# Nanobody substitutions against ribosomal protein bS18

The target is bS18, a protein of the small subunit of the bacterial ribosome.

Target sequence: MTTSTTPPSTSAAPQKSRNQARRRLQDYFLQNKGVEIDFKNTELMRRFISPEGKILPGRRTGLSSKNQRKVTKAVKRARAIGLLPFTNHDA

Starting nanobody (VHH): QVQLQESGGGLVQAGGSLRLSCAASGRISSFNSIGWYRQAPGKERELVATITRSGKTYYADSVRGRFTIARDNAKNTVYLQMNSLNPEDTAVYYCNANGLDRYRRRYYEYWGQGTQVTVSS

Computed backbone of the complex, before any changes:
């Protein structure tokens, strides 16, 4: 007689779903709907870079994947015209 | 720590010219870039022009062909030559510099106090 002790696997609620919901609640652009992601707005771009000038990852920014990609592109454009410094250079 | 001092603003008739100056207390060759923003009443501050350490320039579309940014490292000053001014150019103009502090490896940004440019019809 074999006893099967399969503990009831708590089917994990999809962790992605909860993280996506938390991210949307924290997404700056959902909370501030009049604000555009604009590479020329360095004060706005600074919210998404570290004190060392590195682009913060999405888990730190709380942005949706879409808005994270837009912000990443905007920061890179700002660097290209000198509004933000590159972090891989002598600086 | 670093101070930026604008000068050269004033009242000018449409079609006229002004040259703004931004003198820095630190060496301007050590900034990543230095440039000009402007803010008109009731509007958001907008980028006007920048110049990088290597001399690369950028101009907003609204001023391209009319404004010229230049850097004089010997005088430690950045200039904005503004030609063919029109009333839409009326704003407070701010000097801005940015970079990374080499020793602290930290982003920095400095702003001047602003200088008023008023273009009358």
């Amino acid at each position: 007689m074999t006893t099967s002790t399969t503990p009831p696997s708590t089917s994990a609620a999809p962790q992605k779903s909860r993280n996506q919901a938390r991210r949307r609640l924290q997404d700056y652009f959902l909370q501030n709907k009049g604000v555009e992601i604009d590479f020329k707005n360095t004060e706005l771009m600074r919210r998404f870079i570290s004190p060392e000038g590195k682009i913060l990852p999405g888990r730190r920014t709380g942005l949706s994947s879409k808005n994270q990609r837009k912000v990443t592109k905007a920061v890179k454009r700002a660097r290209a015209i000198g509004l933000l410094p590159f972090t891989n250079h002598d600086a | 720590q670093v101070q930026l001092q604008e000068s050269g603003g004033g009242l000018v008739q449409a079609g006229g010219s002004l040259r703004l100056s931004c003198a820095a207390s630190g060496r301007i060759s050590s900034f990543n870039s230095i440039g000009w923003y402007r803010q008109a009443p009731g509007k958001e501050r907008e980028l006007v022009a920048t110049i990088t350490r290597s001399g690369k320039t950028y101009y907003a579309d609204s001023v391209r062909g009319r404004f010229t940014i230049a850097r004089d490292n010997a005088k430690n000053t950045v200039y904005l030559q503004m030609n063919s001014l029109n009333p839409e150019d009326t704003a407070v103009y701010y000097c801005n510099a940015n970079g990374l502090d080499r020793y602290r490896r930290r982003y920095y940004e400095y702003w001047g106090q602003g200088t008023q440019v008023t273009v009358s019809s």

The site combines helical target residues, including Arg46 and Ile81, with two loop stretches, one around Pro51 and one from Gly82 to Pro85. Numbering runs sequentially along each chain and follows no antibody scheme. CDR1, CDR2 and CDR3 are the binder's three variable loops.

All structures and outcomes here are computed predictions, and none comes from an experiment. Each step alters the current lead, the best design so far, and is compared with it.

## Step 1: S33G, N98D and Y107Q

Q: Binder Ser33 (CDR1) and Asn98 (CDR3) hydrogen-bond to the target backbone around Gly82, while binder Tyr107 (CDR3) rests against target Arg46, Leu84 and Pro85. What do S33G, N98D and Y107Q do?

A: The variant ranks worse, and the starting design stays. Asp98 forms a salt bridge with target Arg46 and Gln107 reaches target Ile49, but binder positions 32, 33 and 98 all lose their hydrogen bonds to target Gly82. Those losses may outweigh the gains.

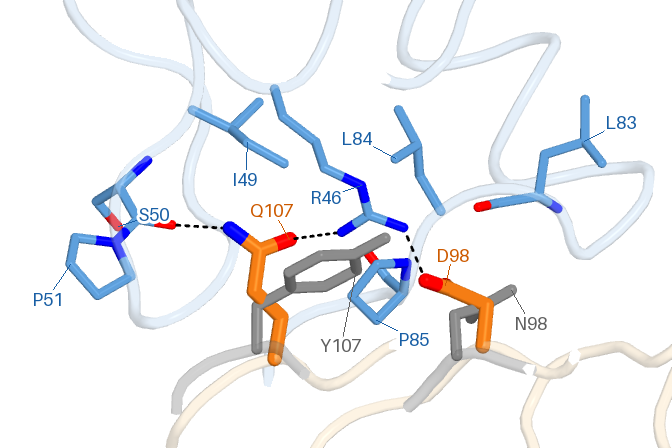
Y107Q and N98D near target Arg46, Ile49 and Leu83, with old side chains gray, new ones orange and target residues blue. Here and below, any dashes link polar atoms that lie close in one sampled model; some don't hold up in repeat predictions, and the text doesn't count them.

## Step 2: Y107L

Q: Besides its ring contacts, binder Tyr107 makes a backbone-to-backbone hydrogen bond with target Pro51. How does Y107L fare alone?

A: It ranks better and becomes the current lead. Leu107 keeps that bond and its contact with target Pro85, exchanging target Arg46 and Leu84 for Ile49 and Gly53. A smaller aliphatic side chain probably fits this nonpolar patch more comfortably.

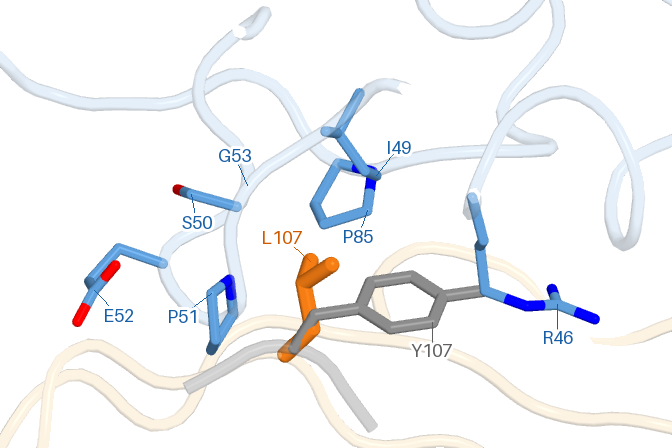
Y107L among target Ile49, Pro51, Gly53 and Pro85.

## Step 3: N32R, N98L and G99A

Q: Binder Asn32 (CDR1) and Asn98 hydrogen-bond to the backbone of target residues 82 to 84, and binder Gly99 (CDR3) grazes target Pro85. What follows from N32R, N98L and G99A?

A: The predicted effect is strongly negative, and the binder cannot be placed reliably. Losing both short amides that grip the target backbone is a plausible cause.

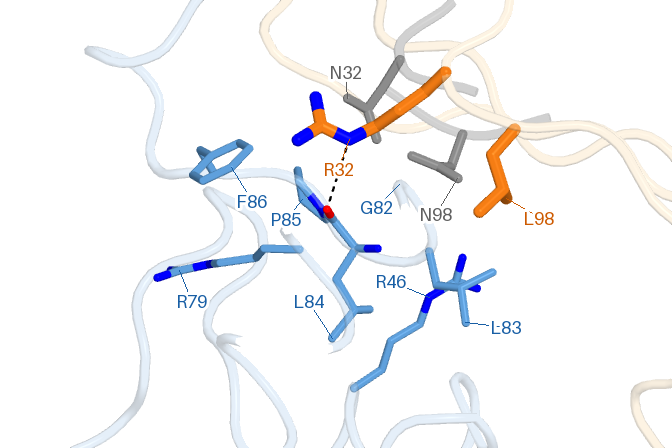
N32R and N98L beside target Gly82, Leu83 and Leu84.

## Step 4: G99Y and R105Y

Q: In the binder's CDR3, Gly99 only skims target Pro85, and Arg105 lightly touches target Pro51 and Glu52. What happens with G99Y and R105Y?

A: The design ranks far worse, with no dependable model of the complex. The faint original contacts do not explain this, though bulky rings might change the shape of CDR3.

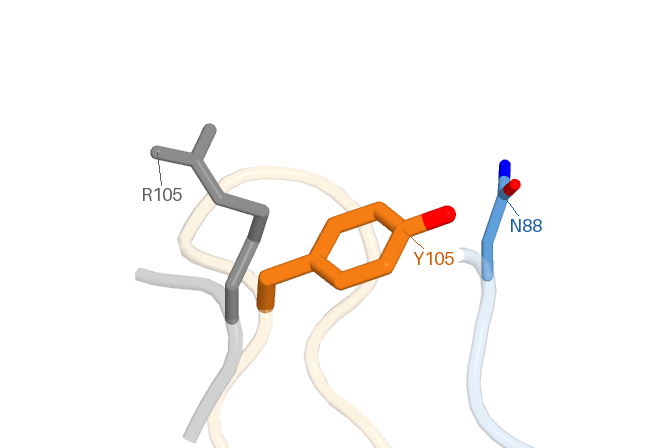
R105Y near target Asn88, with the variant overlaid on the earlier design's pose.

## Step 5: T52I and L107Y

Q: Binder Thr52 (CDR2) brushes target Ile81 and Gly82, while binder Leu107 meets target Ile49, Gly53 and Pro85. How do T52I and L107Y compare with the current lead?

A: They are predicted to destabilize the complex greatly. Ile52 adds no real contact, Tyr107 returns to its former partners, and binder Lys56 loses its hydrogen bond to the backbone of target Ala80. Undoing Y107L probably accounts for part of the drop.

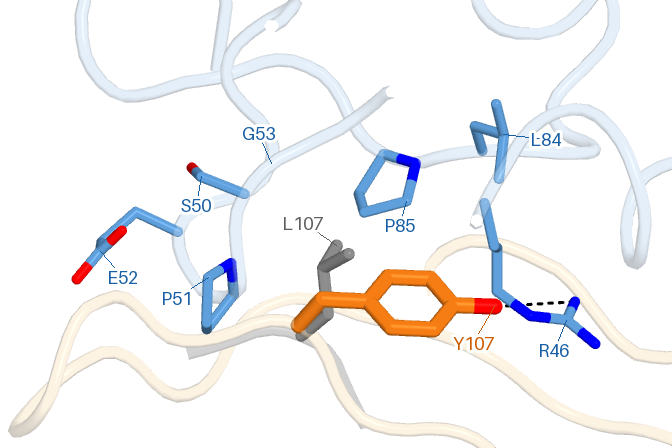
L107Y beside target Arg46, Pro51, Leu84 and Pro85.

## Step 6: L100N and R106Y

Q: Within CDR3, binder Leu100 lies against target Pro85, and binder Arg106 forms a salt bridge with target Glu52. What is the effect of L100N and R106Y?

A: The pair ranks far worse and leaves the binder's position uncertain. It removes a hydrophobic side chain and a paired charge, and either loss could matter.

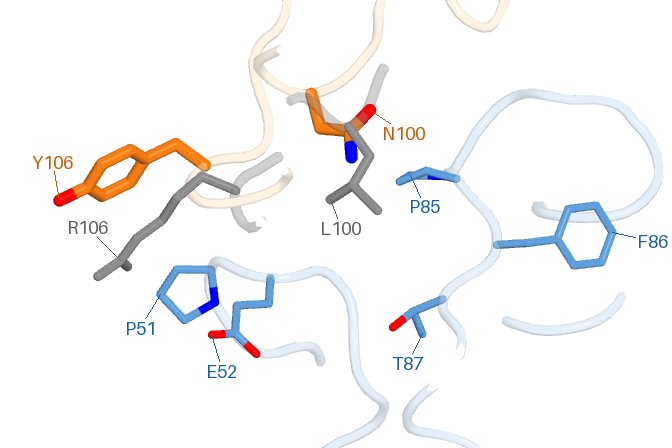
L100N and R106Y near target Pro51, Glu52 and Pro85.

## Step 7: G99E and L107I

Q: Binder Gly99 sits at the edge of target Pro85, and binder Leu107 bonds through its backbone to target Pro51. What do G99E and L107I bring?

A: A large negative effect is predicted. Glu99 finds no lasting partner. Ile107 still touches target Ile49 and Pro85 but loses Gly53 and the Pro51 bond, perhaps because branching next to the backbone changes how the loop sits.

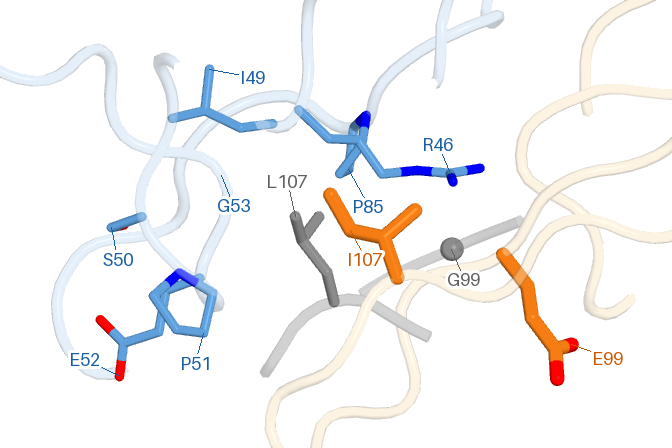
L107I and G99E with target Arg46, Ile49, Pro51 and Pro85.

## Step 8: N32V, R106S and E109V

Q: Binder Asn32 bonds to the target backbone, while binder Arg106 and Glu109 (CDR3) pair with target Glu52 and Arg46, respectively. How do N32V, R106S and E109V fare?

A: They rank far worse, and no trustworthy arrangement emerges. Valine cannot make side-chain hydrogen bonds, and neither salt bridge can survive, but the cost of each loss is unknown.

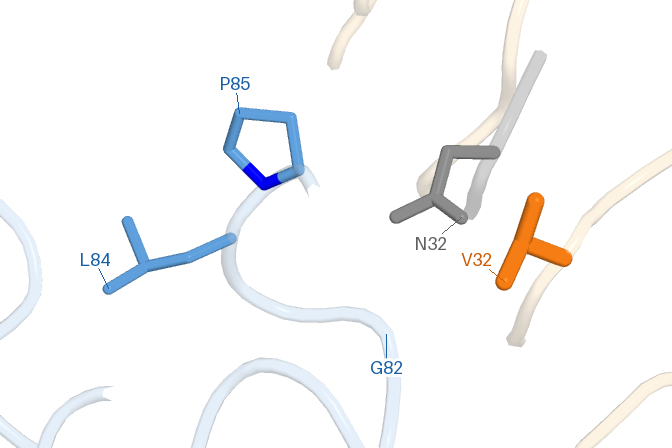
N32V next to target Gly82, Leu84 and Pro85.

## Step 9: Y58R

Q: Binder Tyr58 (CDR2) lies across target Phe39, Lys40 and Ile81. What does Y58R do?

A: This single substitution is predicted to destabilize the complex severely, with no convincing placement of the binder. Arginine probably covers the nonpolar surface poorly and brings a positive charge close to target Lys40.

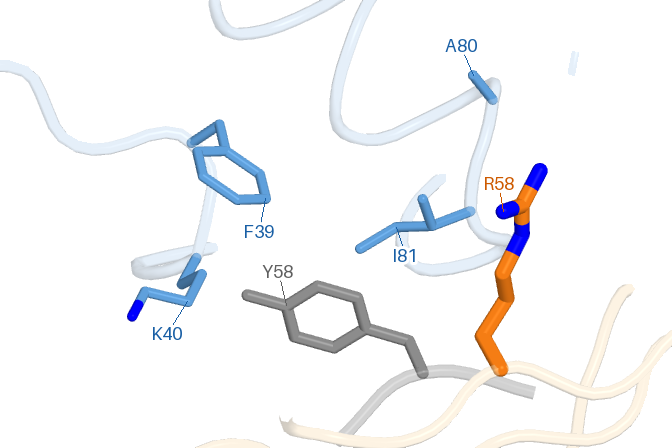
Y58R beside target Phe39, Lys40 and Ile81.

## Step 10: T50M, G99A and E109F

Q: Binder Thr50 (CDR2) contacts target Leu83, binder Gly99 grazes target Pro85, and binder Glu109 pairs with target Arg46. What comes of T50M, G99A and E109F?

A: The predicted effect is positive, and all three join Y107L in the current lead. Phe109 nestles against target Thr42, Arg46, Ile49 and Leu84, Met50 stays on target Leu83, and Ala99 has no steady partner. The binder shifts, moving its Ser33 hydrogen bond from target Gly82 to Leu83. Broad packing by the ring may be worth more than the salt bridge, though this step cannot separate the substitutions.

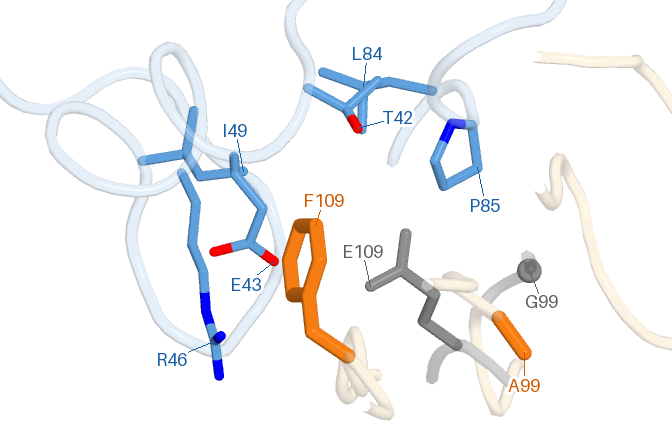
E109F and G99A with target Thr42, Arg46, Ile49 and Leu84.

## Step 11: N32D and R102F

Q: Binder Asn32 now bonds to the backbone of target Gly82 and Leu83, while binder Arg102 (CDR3) just reaches target Asn88. How do N32D and R102F rank?

A: They rank far worse, and the complex is poorly defined. Aspartate resembles asparagine in shape but cannot donate a hydrogen bond to a backbone carbonyl. That may be the problem, although R102F could contribute.

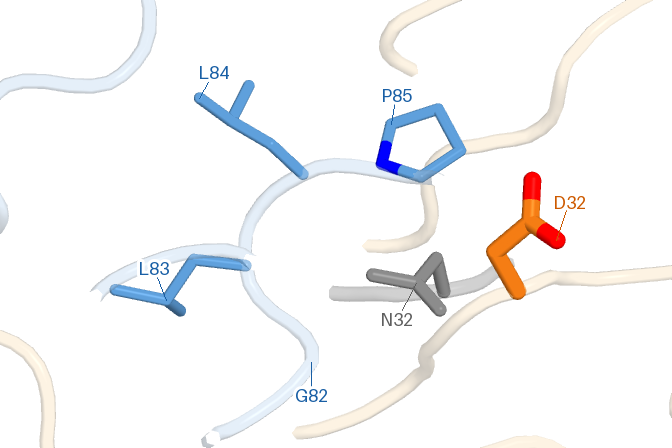
N32D beside target Gly82, Leu83, Leu84 and Pro85.

## Step 12: N96K and L100H

Q: Binder Asn96 (CDR3) hydrogen-bonds to target Glu43, and binder Leu100 leans on target Pro85. What happens with N96K and L100H?

A: The predicted effect is strongly negative, with no reliable structure to inspect. Lysine could in principle pair with glutamate, but it may be too long here, and histidine may suit the proline less well than leucine does.

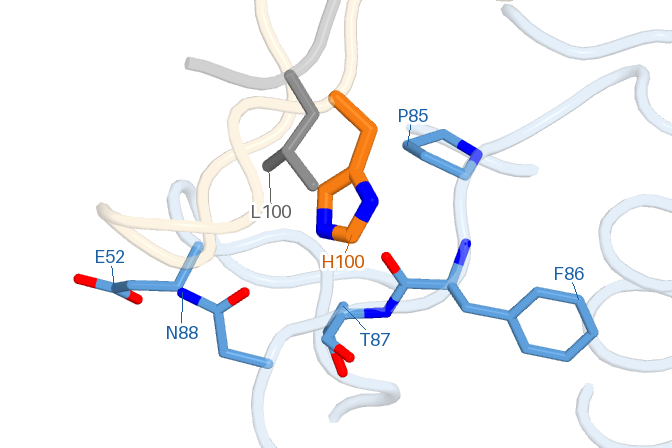
L100H near target Pro85, Phe86 and Thr87, with the variant overlaid on the earlier design's pose.

## Step 13: M50Q, L107S and F109W

Q: Binder Met50, Leu107 and Phe109 make nonpolar contacts that include target Leu83, Pro85 and Leu84, respectively. What do M50Q, L107S and F109W do?

A: Together they are predicted to destabilize the complex greatly, and its geometry becomes uncertain. Two hydrophobic side chains turn polar while the third grows, so lost packing and crowding are both possible causes.

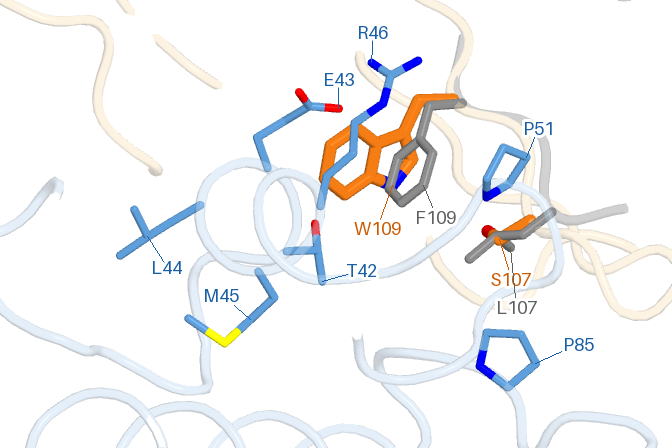
F109W and L107S near target Thr42, Arg46 and Pro51, with the variant overlaid on the earlier design's pose.

## Step 14: S33A and Y58L

Q: Binder Ser33 bonds to the backbone of target Leu83, and binder Tyr58 covers target Lys40, Ile81 and Leu83. How do S33A and Y58L fare?

A: The variant ranks worse. Leu58 keeps the same neighbors, while Ala33 touches target Leu83 without the hydrogen bond. Binder Phe109 also loses contact with target Thr42. The missing serine hydroxyl or the missing ring could be responsible.

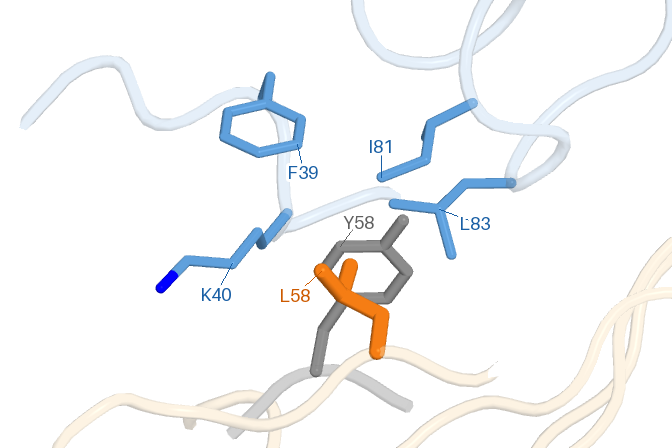
Y58L among target Phe39, Lys40, Ile81 and Leu83.

## Step 15: F109D

Q: Binder Phe109 sits against target Thr42, Arg46, Ile49 and Leu84. What is the effect of F109D?

A: It ranks far worse. Asp109 forms a salt bridge with target Arg46 but gives up the other neighbors, and binder Asn96 loses its bond to target Glu43. Because the substitution comes alone, it suggests that packing matters more here than charge pairing.

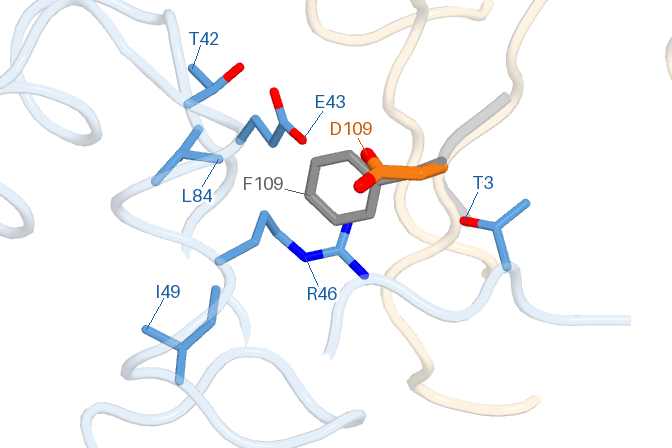
F109D with target Thr42, Arg46, Ile49 and Leu84.

## Step 16: N96I and N98W

Q: Binder Asn96 bonds to target Glu43, and binder Asn98 to the backbone of target Leu83. What follows from N96I and N98W?

A: The predicted effect is large and negative, and the binder finds no credible position. Both amides are gone, and tryptophan is probably hard to accommodate so near the target backbone.

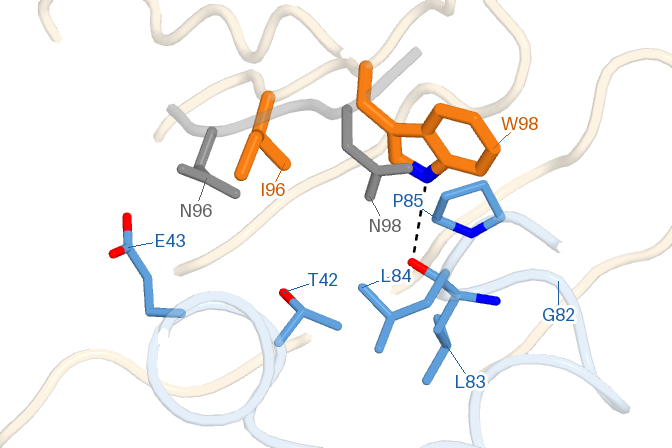
N98W and N96I near target Glu43, Gly82 and Leu83.

## Step 17: M50F and Y58F

Q: In the binder's CDR2, Met50 touches target Leu83, and Tyr58 touches target Lys40, Ile81 and Leu83. How do M50F and Y58F rank?

A: They rank better, and both enter the current lead. Phe50 spreads over target Ile81, Gly82 and Leu83, while Phe58 retains target Lys40 and Ile81. In the binder's framework, Tyr37 switches hydrogen-bond partners and Trp111 gains a bond to target Glu43. Fuller coverage of the nonpolar surface may explain the gain, but neither substitution is tested alone.

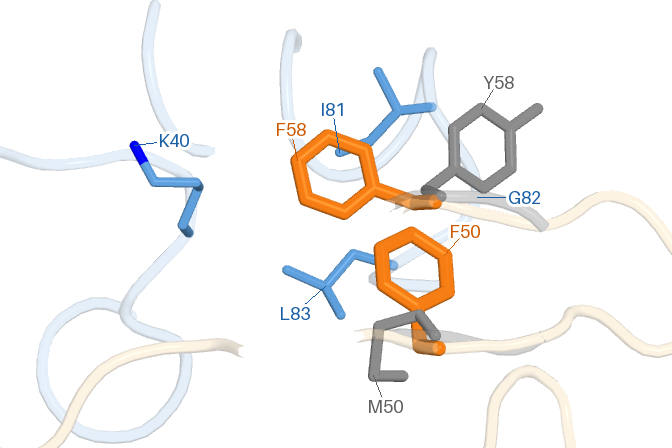
Y58F and M50F near target Lys40, Ile81 and Leu83, with the old binder overlaid on the new pose.

## Step 18: T52L and F109L

Q: Binder Thr52 now rests on target Gly82, and binder Phe109 on target Arg46, Ile49 and Leu84. What do T52L and F109L do?

A: They are predicted to destabilize the complex strongly, leaving no well-defined interface. Leucine may be too bulky at position 52, too small at position 109, or both.

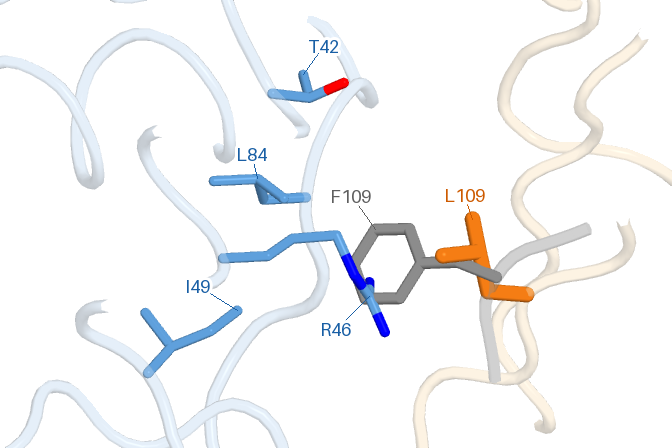
F109L beside target Thr42, Arg46, Ile49 and Leu84.

## Step 19: R106H, L107V and F109L

Q: In the binder's CDR3, Arg106 contacts target Pro51, Leu107 meets target Gly53 and Pro85, and Phe109 covers target Arg46, Ile49 and Leu84. What happens with R106H, L107V and F109L?

A: The design ranks far worse. Val107 keeps the backbone bond to target Pro51, but His106 and Leu109 make only glancing contacts, and binder Asn32 loses its bond to target Leu83. The smaller side chains probably leave the interface underfilled.

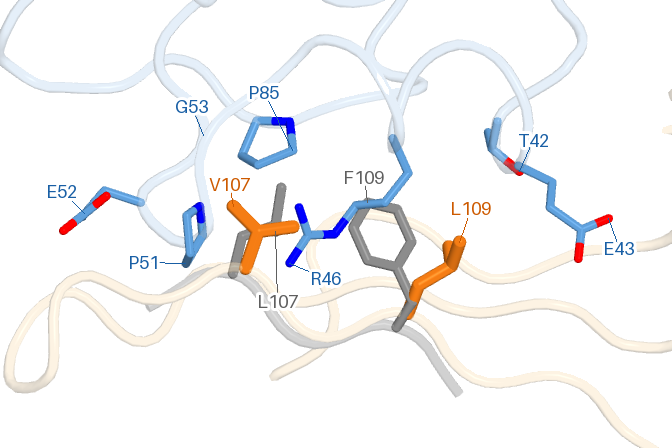
L107V and F109L with target Arg46, Pro51, Glu52 and Pro85.

## The resulting design: T50F, Y58F, G99A, Y107L and E109F

The best design is the one from step 17. It ranks far better than the start, and its interface is predicted with confidence.

Final sequence: QVQLQESGGGLVQAGGSLRLSCAASGRISSFNSIGWYRQAPGKERELVAFITRSGKTFYADSVRGRFTIARDNAKNTVYLQMNSLNPEDTAVYYCNANALDRYRRRLYFYWGQGTQVTVSS

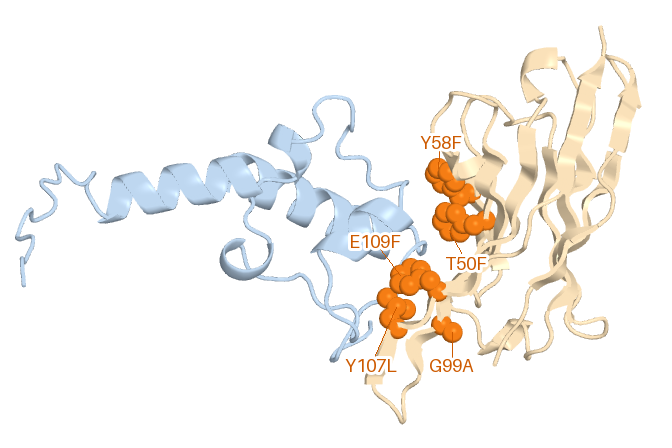
The whole final complex, with the target pale blue, the binder pale orange and side chains that differ from the start as orange spheres.

## What this target wants from a binder

The predictions favor hydrophobic packing around a set of backbone-directed hydrogen bonds. In CDR3, they favor leucine at binder position 107, against target Gly53 and Pro85, and phenylalanine at 109, against target Arg46, Ile49 and Leu84. Single substitutions support both choices. In CDR2, phenylalanines at 50 and 58 are favored as a pair, covering target Lys40 and Ile81 to Leu83. Binder Ala99 is carried along with no demonstrated benefit of its own.

Binder Asn32, Ser33 and Asn98 supply the hydrogen bonds to the backbone of target Gly82 and Leu83, a role that appears to suit small, neutral, polar side chains. Every variant replacing one of them ranks lower, although each also carries other substitutions.

The predictions most directly disfavor charge on the nonpolar patches, namely arginine at binder position 58 and aspartate at 109. Less certainly, since the evidence comes from combined substitutions, they also argue against polar or beta-branched residues at 107, polar residues at 100, and leucine or tryptophan in place of Phe109.